# Fitting an antibody Fv to a dinitrogenase iron-molybdenum cofactor biosynthesis protein

A surface that mixes charged and greasy side chains poses a double problem: a binder must cover the nonpolar patches without stranding a charge away from water. The site considered here, on a dinitrogenase iron-molybdenum cofactor biosynthesis protein from Candidatus Woesearchaeota, combined a charged helix, a neighboring pair of aromatic rings and a loop with exposed backbone. All structures and outcomes below were computed by structure prediction, and none was tested experimentally.

Target sequence: MKVVVSAKSNDIKSEVDPRFGRCRYFIIAHIENKVITSIEIIENTAKELEHGAGTKAAEIVAETGAKVLITGRLGPNAIEALSHFGIQAYSATCDINSAIKDFIDEKLKRI

Starting Fv: VH: QVQLVQSGAELKKPGSSVKVSCKASGYTLTIGMMNWVKQAPGQGLEWIGRIVPASGITHYNQDFKDKATLTVDKSTNTAYMELSSLRSEDTAVYYCARSRRLSLADWGQGTLVTVSS VL: DIQMTQSPSTLSASVGDRVTITCKASENIGIYLSWYQQKPGKAPKLLIYGASKLQTGVPSRFSGSGSGTDFTLTISSLQPDDFATYYCGQFSLLSSTFGQGTKVEVK

Co-folded model of the target and the binder:
Amino acid sequence: MKVVVSAKSNDIKSEVDPRFGRCRYFIIAHIENKVITSIEIIENTAKELEHGAGTKAAEIVAETGAKVLITGRLGPNAIEALSHFGIQAYSATCDINSAIKDFIDEKLKRI
Amino acid sequence: QVQLVQSGAELKKPGSSVKVSCKASGYTLTIGMMNWVKQAPGQGLEWIGRIVPASGITHYNQDFKDKATLTVDKSTNTAYMELSSLRSEDTAVYYCARSRRLSLADWGQGTLVTVSS
Amino acid sequence: DIQMTQSPSTLSASVGDRVTITCKASENIGIYLSWYQQKPGKAPKLLIYGASKLQTGVPSRFSGSGSGTDFTLTISSLQPDDFATYYCGQFSLLSSTFGQGTKVEVK
């Protein structure tokens, strides 16, 4: 299973960025048997757009093959875009490692 | 190292259908989106649609919505495009192409589909 | 739908020339423009992604610039291998579209 997290920096120890479209990075965690087996980090180029950052960020996340997004807030355009790709979003306000553990433990609220 | 290998050329009669395959190697098909592109003889590139293999969700160019059907078989790492109700204007080379960085980064070799009476 | 307009449609050039091809989008597409090269009988090949980023294995004589609606592909010194047709393309949520192509041919 593949989970994407909006991130403030390029490190799994950093915080979840509450801004989906304007976050600096996406951290991609591969989870097998409730354990993180690998991570990848990509820059969010959508953050530079004047308009449509949430929609473009959803396209970036979809290309990873992820079915799950952990972030803080989503606007209505981002919600709609993520639904077009079959991606479920969850809310977290903690560090990324804790947010992923909370997702695995089914403790996060769906957006 | 990524390769997309398409099925061979097809000669079809009007009104029939054709299913073109695109076998991926060097990556798992569930990563990213698979696109299909038409190039009629002497013409430019025309996007047909895409499939998100992880969910099976598809998006089509409006001009192809009733013409093309995109599917994937995850167990064989293969994408498919079926064209229905073939007409002479469907004669073209058809490409599969994998997206990366929101660009068509890897292309199949193309499949010539010829529709003649 | 987003329309992509390339110019010129055909360009005659000699080896060593600086070649410039332009692409105009009907609406702001940010940096989400790509350039492709296609030779007769071959599949297209990605040259430039993200308006200006060079794809791995593409010679450094190729460069891309622009953002928003106006984009340029430049070949700094044309080589014999560069005679081909070039396409710009954009990627969006519900569609992708290509320019009509620019054929670069021997003068």
């Amino acid at each position: 299973m593949k989970v994407v997290v909006s991130a403030k920096s390029n490190d799994i120890k950093s915080e979840v960025d509450p801004r989906f479209g304007r976050c600096r990075y996406f951290i991609i965690a591969h989870i097998e048997n409730k354990v993180i087996t690998s991570i990848e980090i990509i820059e969010n180029t959508a953050k530079e757009l004047e308009h449509g950052a949430g929609t473009k960020a959803a396209e970036i996340v979809a290309e990873t093959g992820a079915k799950v997004l952990i972030t803080g807030r989503l606007g209505p355009n981002a919600i709609e875009a993520l639904s077009h790709f079959g991606i479920q979003a969850y809310s977290a306000t903690c560090d990324i490692n804790s947010a992923i553990k909370d997702f695995i433990d089914e403790k996060l609220k769906r957006i | 190292q990524v390769q997309l290998v398409q099925s061979g050329a097809e000669l079809k009669k009007p009104g029939s259908s054709v299913k073109v395959s695109c076998k991926a190697s060097g990556y798992t098909l569930t990563i990213g989106m698979m696109n299909w592109v038409k190039q009629a003889p002497g013409q430019g590139l025309e996007w047909i649609g895409r499939i998100v293999p992880a969910s099976g969700i598809t998006h089509y160019n409006q001009d192809f919505k009733d013409k093309a059907t995109l599917t994937v078989d995850k167990s064989t790492n293969t994408a498919y495009m079926e064209l229905s109700s073939l007409r002479s204007e469907d004669t073209a080379v058809y490409y599969c192409a994998r997206s990366r960085r929101l660009s068509l980064a890897d292309w199949g070799q193309g499949t010539l589909v010829t529709v003649s009476s | 739908d987003i329309q992509m307009t390339q110019s010129p449609s055909t360009l005659s050039a000699s080896v060593g020339d600086r070649v410039t091809i332009t692409c105009k989008a009907s609406e702001n597409i940010g940096i989400y423009l790509s350039w492709y090269q296609q030779k007769p009988g071959k599949a297209p090949k990605l040259l430039i992604y993200g308006a200006s980023k060079l794809q791995t294995g593409v010679p450094s004589r190729f460069s891309g610039s622009g953002s928003g609606t106006d984009f340029t592909l430049t070949i700094s010194s044309l080589q014999p291998d560069d005679f081909a047709t070039y396409y710009c393309g954009q990627f969006s949520l519900l569609s992708s579209t290509f320019g009509q192509g620019t054929k670069v041919e021997v003068k």

Numbering runs sequentially along each chain and follows no antibody scheme. In the starting model, heavy-chain CDR-H3 lay along the target helix bearing Lys56, Glu59 and Glu63, while CDR-H2 covered target His84 and Phe85. Light-chain CDR-L1 met the target loop around Thr45 and Leu49, and CDR-L3 reached from the charged helix to target Phe85. Each candidate was made from, and compared with, the working design, meaning the best obtained up to that point.

## Candidate 1

Heavy-chain Ala54Gly + Leu102Phe + light-chain Phe91Leu was strongly disfavored by the calculation. Heavy-chain Ala54 had touched target Gly65, and heavy-chain Leu102 had rested against target Lys56, Glu59 and Glu63. Both, like light-chain Phe91, had also made backbone hydrogen bonds to the target. The candidate could not be placed reliably, so crowding by the new ring at heavy-chain 102 was only one possible cause.

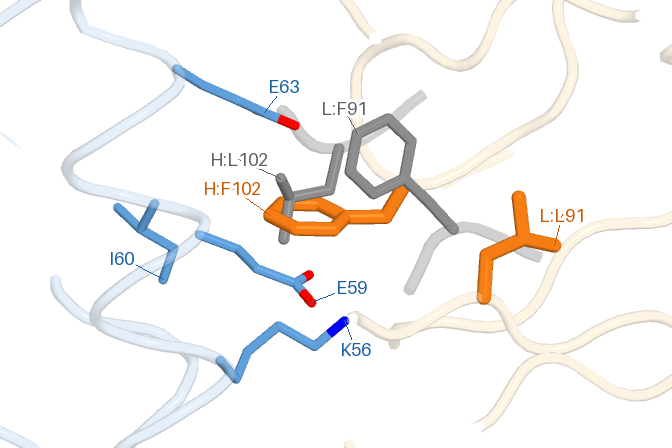
Heavy-chain Leu102Phe and light-chain Phe91Leu near target Lys56, Glu59, Ile60 and Glu63, with old side chains gray, new ones orange and target residues blue. These views use one predicted model apiece and draw its polar contacts as dashes; the discussion ignores those that don't recur across predictions.

## Candidate 2

With heavy-chain Ile57Leu alone, predicted binding was greatly reduced. The CDR-H2 isoleucine had lain against target His84 and Phe85, whereas the leucine version had no dependable binding mode. These isomers differ in where they branch, which suggested that shape mattered here beyond hydrophobicity.

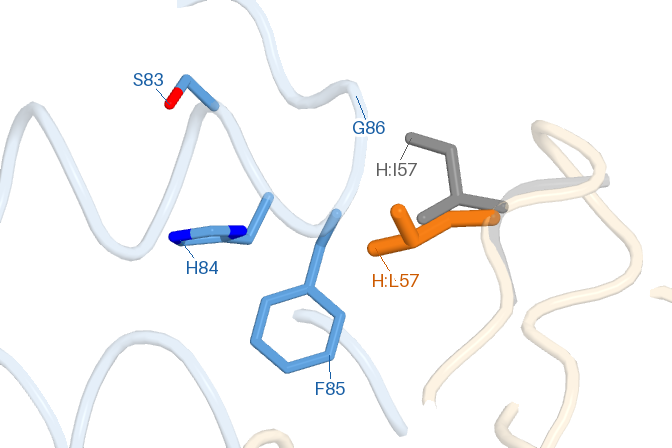
Heavy-chain Ile57Leu, superimposed, beside target His84 and Phe85.

## Candidate 3

Heavy-chain Ser103Asn + light-chain Ile31Asp + Tyr32Asp ranked far lower. The first two positions had only grazed the target. Light-chain Tyr32, however, had hydrogen-bonded to target Thr45 and the backbone of Ala46 while covering Leu49 and Lys56. No trustworthy complex emerged. A short carboxylate was a plausible culprit, since it lacks tyrosine's reach and broad face.

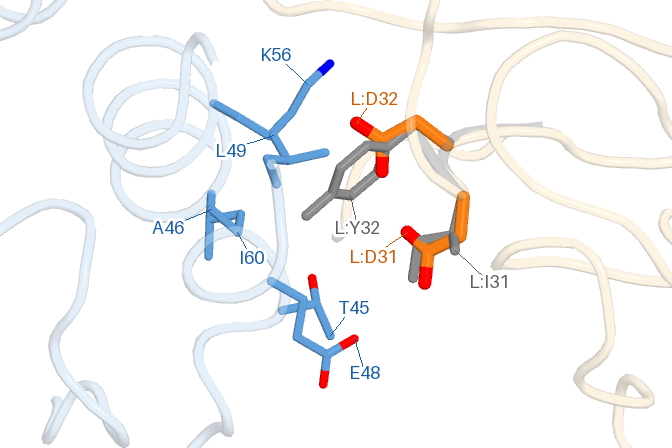
Light-chain Tyr32Asp and Ile31Asp, superimposed, near target Thr45, Ala46, Leu49 and Lys56.

## Candidate 4

Heavy-chain Ile57Val + Ser99Arg + light-chain Leu94Tyr ranked higher and became the working design. In CDR-H3, serine's hydrogen bond to target Glu63 gave way to arginine salt bridges with both Glu59 and Glu63, a natural pairing for two acids one helical turn apart. Light-chain Tyr94 reached target Thr55, where leucine had merely brushed His84. Heavy-chain Val57 kept the contact with target His84 but gave up Phe85.

Nearby, heavy-chain Ser55 gained a hydrogen bond to the backbone of target His84, while heavy-chain Gly32 and Ala54 lost their backbone bonds. The salt bridges offered an attractive explanation, but no substitution was isolated.

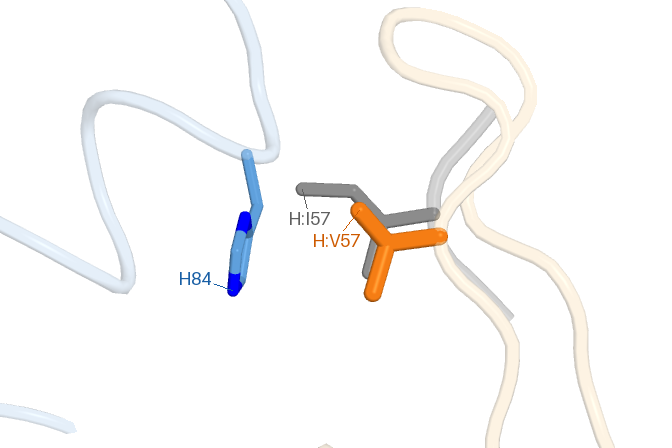
Heavy-chain Ile57Val, superimposed, beside target His84.

## Candidate 5

Heavy-chain Gly32Gln + Ala54Met + light-chain Ile31Tyr gave a much poorer predicted binder. Heavy-chain Gly32 had sat just within reach of target Ala62 and Phe85, heavy-chain Ala54 against Phe85, and light-chain Ile31 against Thr45. All three replacements added bulk and may have crowded the interface, though the resulting arrangement was too uncertain to show it.

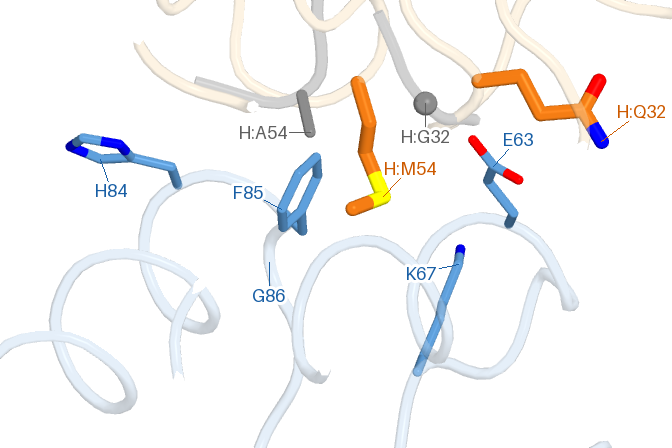
Heavy-chain Ala54Met and Gly32Gln near target Glu63, Lys67, His84 and Phe85.

## Candidate 6

For heavy-chain Gly32Ala + Val57Leu + light-chain Leu93Ile, predicted binding fell sharply. Light-chain Leu93 had nestled among target Thr55, Glu59, Ala81 and Phe85, and moving its branch point may have spoiled that fit. The candidate also added a methyl group at heavy-chain 32 and restored the leucine disfavored in candidate 2. Without a credible complex, these effects could not be separated.

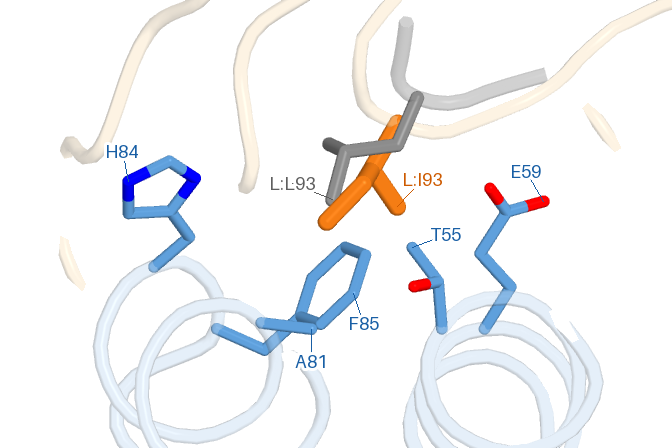
Light-chain Leu93Ile among target Thr55, Glu59, Ala81, His84 and Phe85.

## Candidate 7

Heavy-chain Arg100Lys was disfavored by the calculation. Both cations made only glancing contact with target Glu63, so the local chemistry explained little. The losses appeared elsewhere: heavy-chain Ala54, Ser55 and Arg99 no longer fitted closely against target Phe85, His84 and Glu59, respectively.

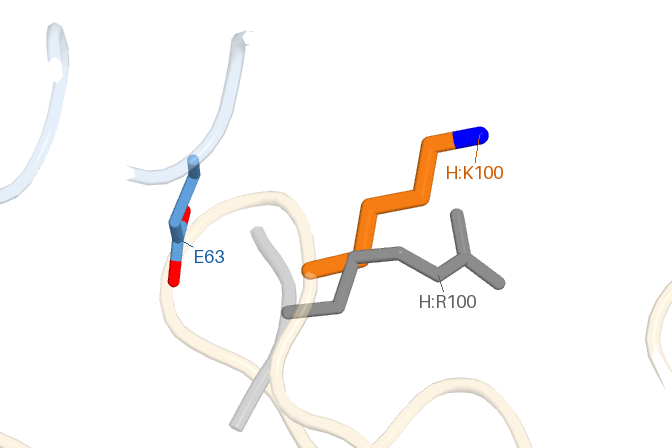
Heavy-chain Arg100Lys near target Glu63.

## Candidate 8

Heavy-chain Gly32Met + Arg100Gly + light-chain Ser92Asp ranked far below the working design. None of the original residues had made more than light contact, and the new contacts could not be established. Possible liabilities included bulk at heavy-chain 32, a looser CDR-H3 and an acid introduced near target Glu59.

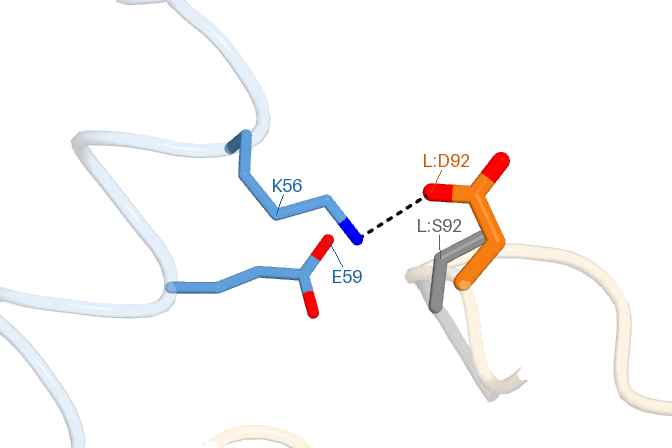
Light-chain Ser92Asp near target Lys56 and Glu59.

## Candidate 9

Heavy-chain Ser55Thr + Arg101His + light-chain Phe91Val improved predicted binding, and all three were carried forward. Heavy-chain Thr55 kept serine's hydrogen bond to the backbone of target His84 and extended its contact to Phe85, as might be expected from adding a methyl group beside a retained hydroxyl. Heavy-chain His101 preserved the backbone bond to target Glu63, and light-chain 91 remained marginal.

Target His84 also gained a hydrogen bond from heavy-chain Arg50 and contact with light-chain Tyr94, while heavy-chain Ala54 left target Phe85. The gain could be credited only to the set.

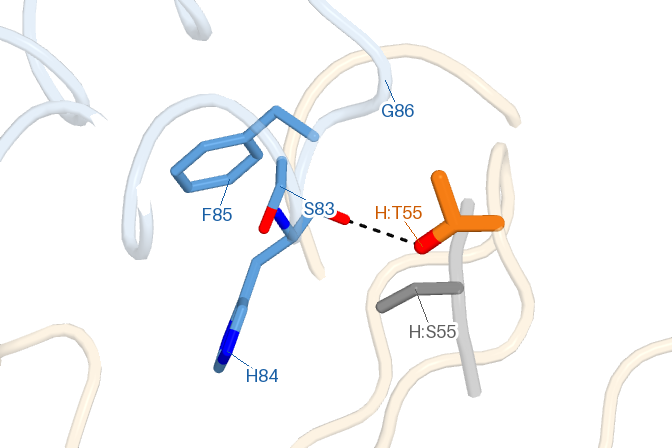
Heavy-chain Ser55Thr beside target His84 and Phe85.

## Candidate 10

When heavy-chain Arg100Lys was made in the new working design, predicted binding was essentially unchanged, and arginine was kept. Either side chain only skimmed target Glu63. The penalty seen in candidate 7 therefore seemed to depend on the surrounding residues.

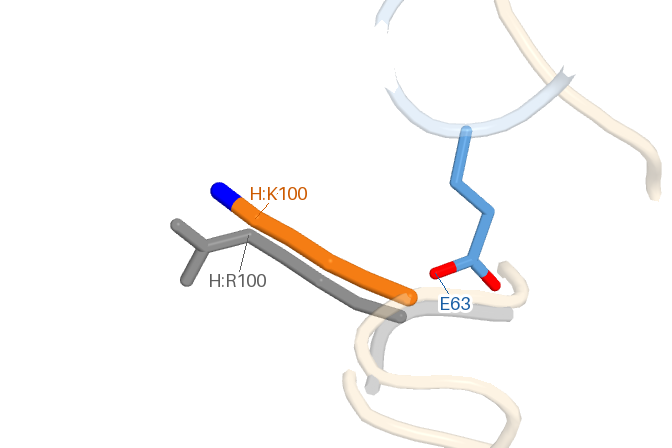
Heavy-chain Arg100Lys and target Glu63.

## Candidate 11

Heavy-chain Ile31Met + Arg99Ser + light-chain Val91Ser ranked lower. Serine at heavy-chain 99 forfeited the salt bridges to target Glu59 and Glu63, and heavy-chain Met31 remained peripheral. Light-chain Ser91 gained a backbone hydrogen bond to target Lys56, but other binder contacts with target His84, Ile60 and Thr55 disappeared. Together with candidate 4, this supported a cation at heavy-chain 99 without proving its contribution.

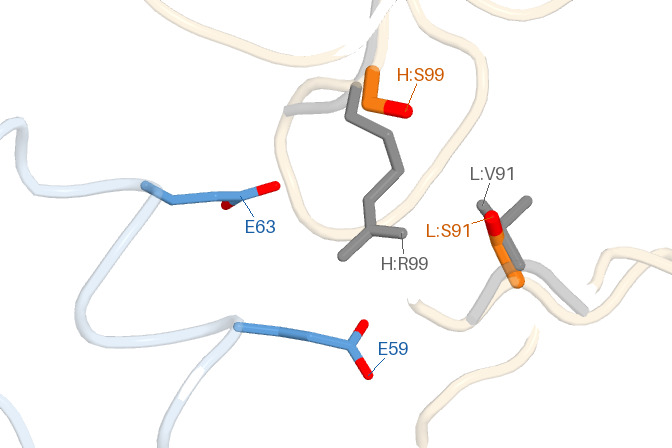
Heavy-chain Arg99Ser and light-chain Val91Ser, shown with target Glu59 and Glu63.

## Candidate 12

Heavy-chain Arg99Glu + Leu102Gly + light-chain Leu93Ile was heavily disfavored. The charge reversal put an acid where arginine had paired with two target acids, and glycine removed a side chain that had covered target Glu59, Ile60 and Glu63. Light-chain 93 was reshaped as in candidate 6. Repulsion and lost contact were both reasonable suspects, but the calculation settled on no convincing complex.

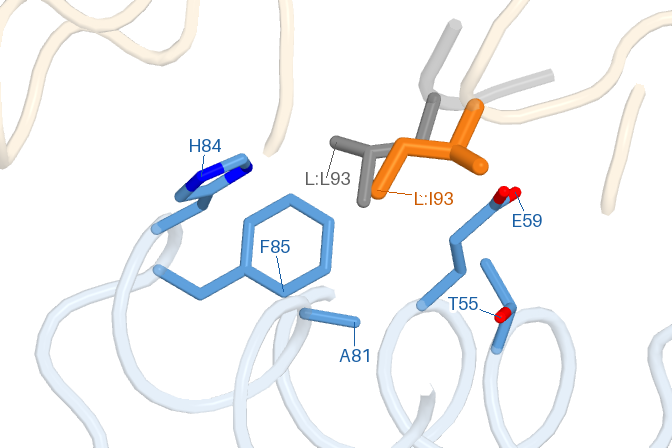
Light-chain Leu93Ile near target Thr55, Glu59, Ala81 and Phe85.

## Candidate 13

Heavy-chain Arg50Trp + Leu102Val + light-chain Tyr32Arg greatly reduced predicted binding. The substitutions removed the arginine bonded to target His84, shortened the leucine lying on the charged helix and replaced the ring covering the target loop. Arginine at light-chain 32 might also have been repelled by target Lys56, although the Fv's position was left unresolved.

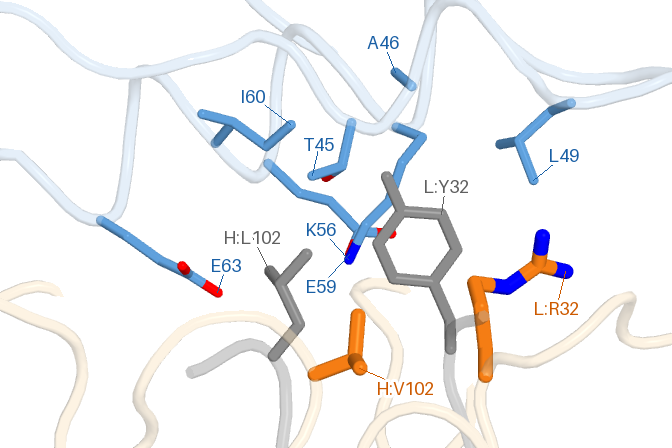
Light-chain Tyr32Arg and heavy-chain Leu102Val near target Thr45, Leu49, Lys56, Glu59 and Glu63.

## Candidate 14

Heavy-chain Leu102Ile + light-chain Tyr32Asn + Ser92Arg was a far poorer predicted binder. Asparagine can form hydrogen bonds, but probably could not span the target loop as tyrosine had. Isoleucine altered the shape presented to target Ile60, and arginine brought a cation near target Lys56. With no reliable structure, the responsible change remained unknown.

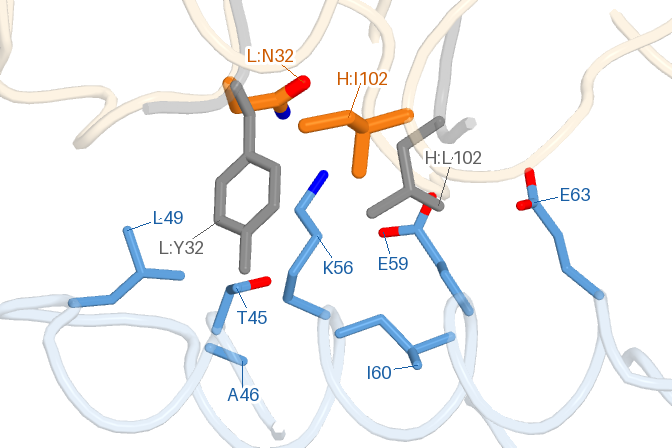
Light-chain Tyr32Asn and heavy-chain Leu102Ile, superimposed, near target Thr45, Leu49, Lys56, Ile60 and Glu63.

## Candidate 15

Light-chain Gly30Asp ranked much lower. The CDR-L1 aspartate pressed against target Leu49, which glycine had scarcely reached. Across the interface, heavy-chain Arg50 and Thr55 lost their hydrogen bonds to target His84, while other heavy-chain contacts formed with Glu63 and Phe85. A carboxylate against a leucine flanked by glutamates was a poor chemical match and may have shifted the whole Fv.

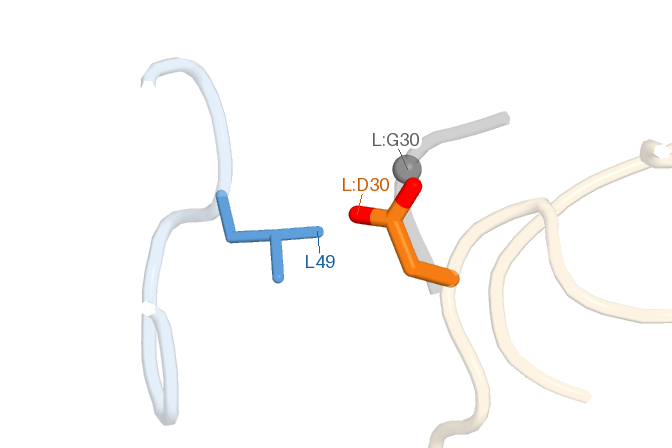
Light-chain Gly30Asp beside target Leu49.

## Candidate 16

With heavy-chain Met33Lys + light-chain Tyr32Val + Leu93Met, predicted binding dropped steeply. Lysine introduced a charge where methionine had met target Phe85, valine lacked tyrosine's ring and hydroxyl, and methionine replaced the branched leucine beside target Ala81. Any of these could have contributed, and the model offered no firm placement to distinguish them.

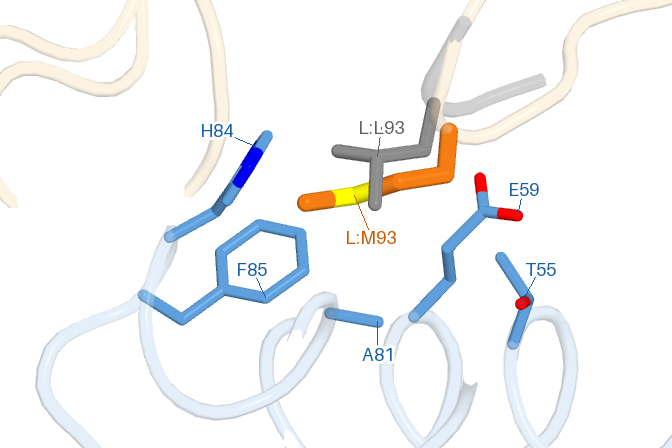
Light-chain Leu93Met, superimposed, among target Thr55, Glu59, Ala81 and Phe85.

## Candidate 17

Heavy-chain Arg100Ser ranked about level with the working design and was not adopted. Serine, like arginine, stayed at the fringe of target Glu63, while heavy-chain Arg99 came close to the like-charged target Lys56. In this background, position 100 apparently needed neither length nor charge.

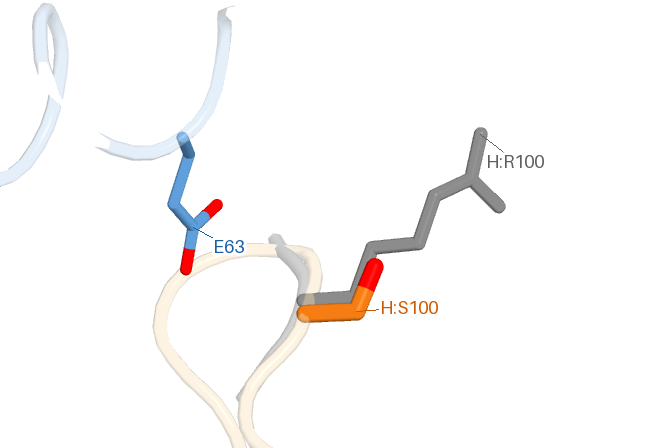
Heavy-chain Arg100Ser near target Glu63.

## Candidate 18

Light-chain Ser92Tyr was favored by the calculation and was retained. The CDR-L3 serine had hardly engaged target Lys56 and Glu59. Tyrosine lay against target Leu49, hydrogen-bonded to the backbone of His51 and made a bond through its own backbone to Lys56. A ring with a polar tip appeared well suited to a loop offering both a nonpolar side chain and free backbone groups.

Heavy-chain Ile31 and Met33 gained contacts with the charged helix. There were costs too: heavy-chain Arg99 lost its bridge to target Glu63 and approached Lys56, heavy-chain Leu102 left Glu59, and heavy-chain Arg50 lost its bond to His84. Here the net gain could be traced to a single substitution.

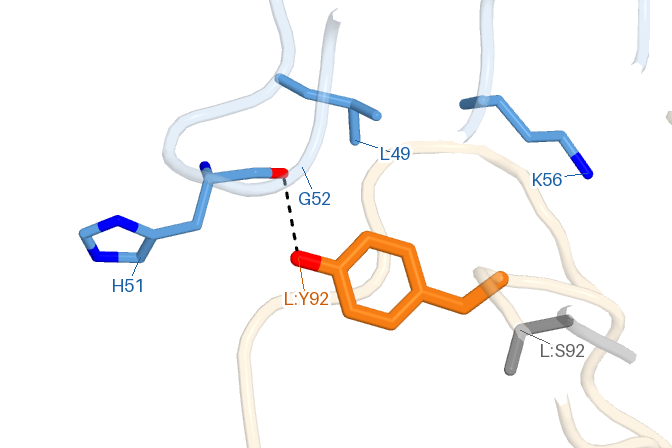
Light-chain Ser92Tyr, superimposed, beside target Leu49, His51, Gly52 and Lys56.

## The final design

Candidate 18 was the best overall, ranking far above the starting Fv with a confidently predicted interface. It carried heavy-chain Ser55Thr + Ile57Val + Ser99Arg + Arg101His + light-chain Phe91Val + Ser92Tyr + Leu94Tyr.

Final Fv: VH: QVQLVQSGAELKKPGSSVKVSCKASGYTLTIGMMNWVKQAPGQGLEWIGRIVPATGVTHYNQDFKDKATLTVDKSTNTAYMELSSLRSEDTAVYYCARRRHLSLADWGQGTLVTVSS VL: DIQMTQSPSTLSASVGDRVTITCKASENIGIYLSWYQQKPGKAPKLLIYGASKLQTGVPSRFSGSGSGTDFTLTISSLQPDDFATYYCGQVYLYSSTFGQGTKVEVK

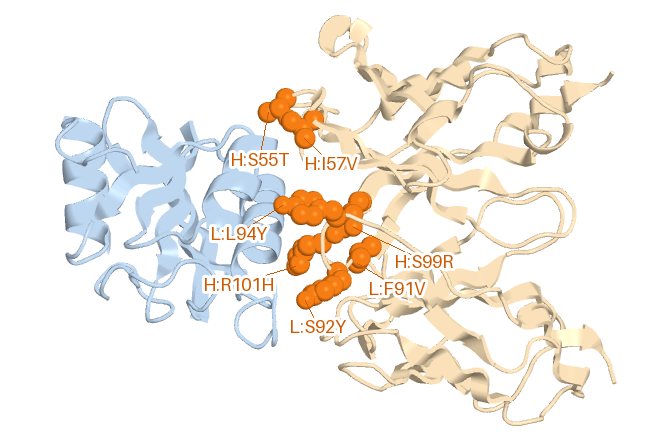
The final complex, with the target pale blue, the binder pale orange and side chains that differ from the start as orange spheres.

## What the predictions favored

At the target loop, the predictions favored tyrosines at light-chain 32 and 92, each covering target Leu49 and bonding to exposed backbone. The evidence for Tyr92 was direct, whereas Tyr32 was only ever replaced alongside other residues.

At the charged helix, they favored cations and hydrogen-bonding groups. In the final model, heavy-chain Arg99 paired with target Glu59, and heavy-chain His101 bonded to Glu63 and lay against Ile60. Heavy-chain Arg100 also bridged to target Glu63, although it had been replaceable in the preceding working design.

Around target His84 and Phe85, they favored compact β-branched side chains, threonine at heavy-chain 55 and valine at 57, supported by nonpolar heavy-chain Met33 and Val52. Light-chain Leu93 and Tyr94 covered target Thr55, with the tyrosine also reaching His84.

The clearest things to avoid were leucine at heavy-chain 57 and aspartate at light-chain 30, each strongly disfavored alone. Enlarging heavy-chain Gly32, placing an acid at heavy-chain 99, or replacing heavy-chain Leu102 or light-chain Leu93 always accompanied large predicted losses, but only in combinations, so those cautions were less certain.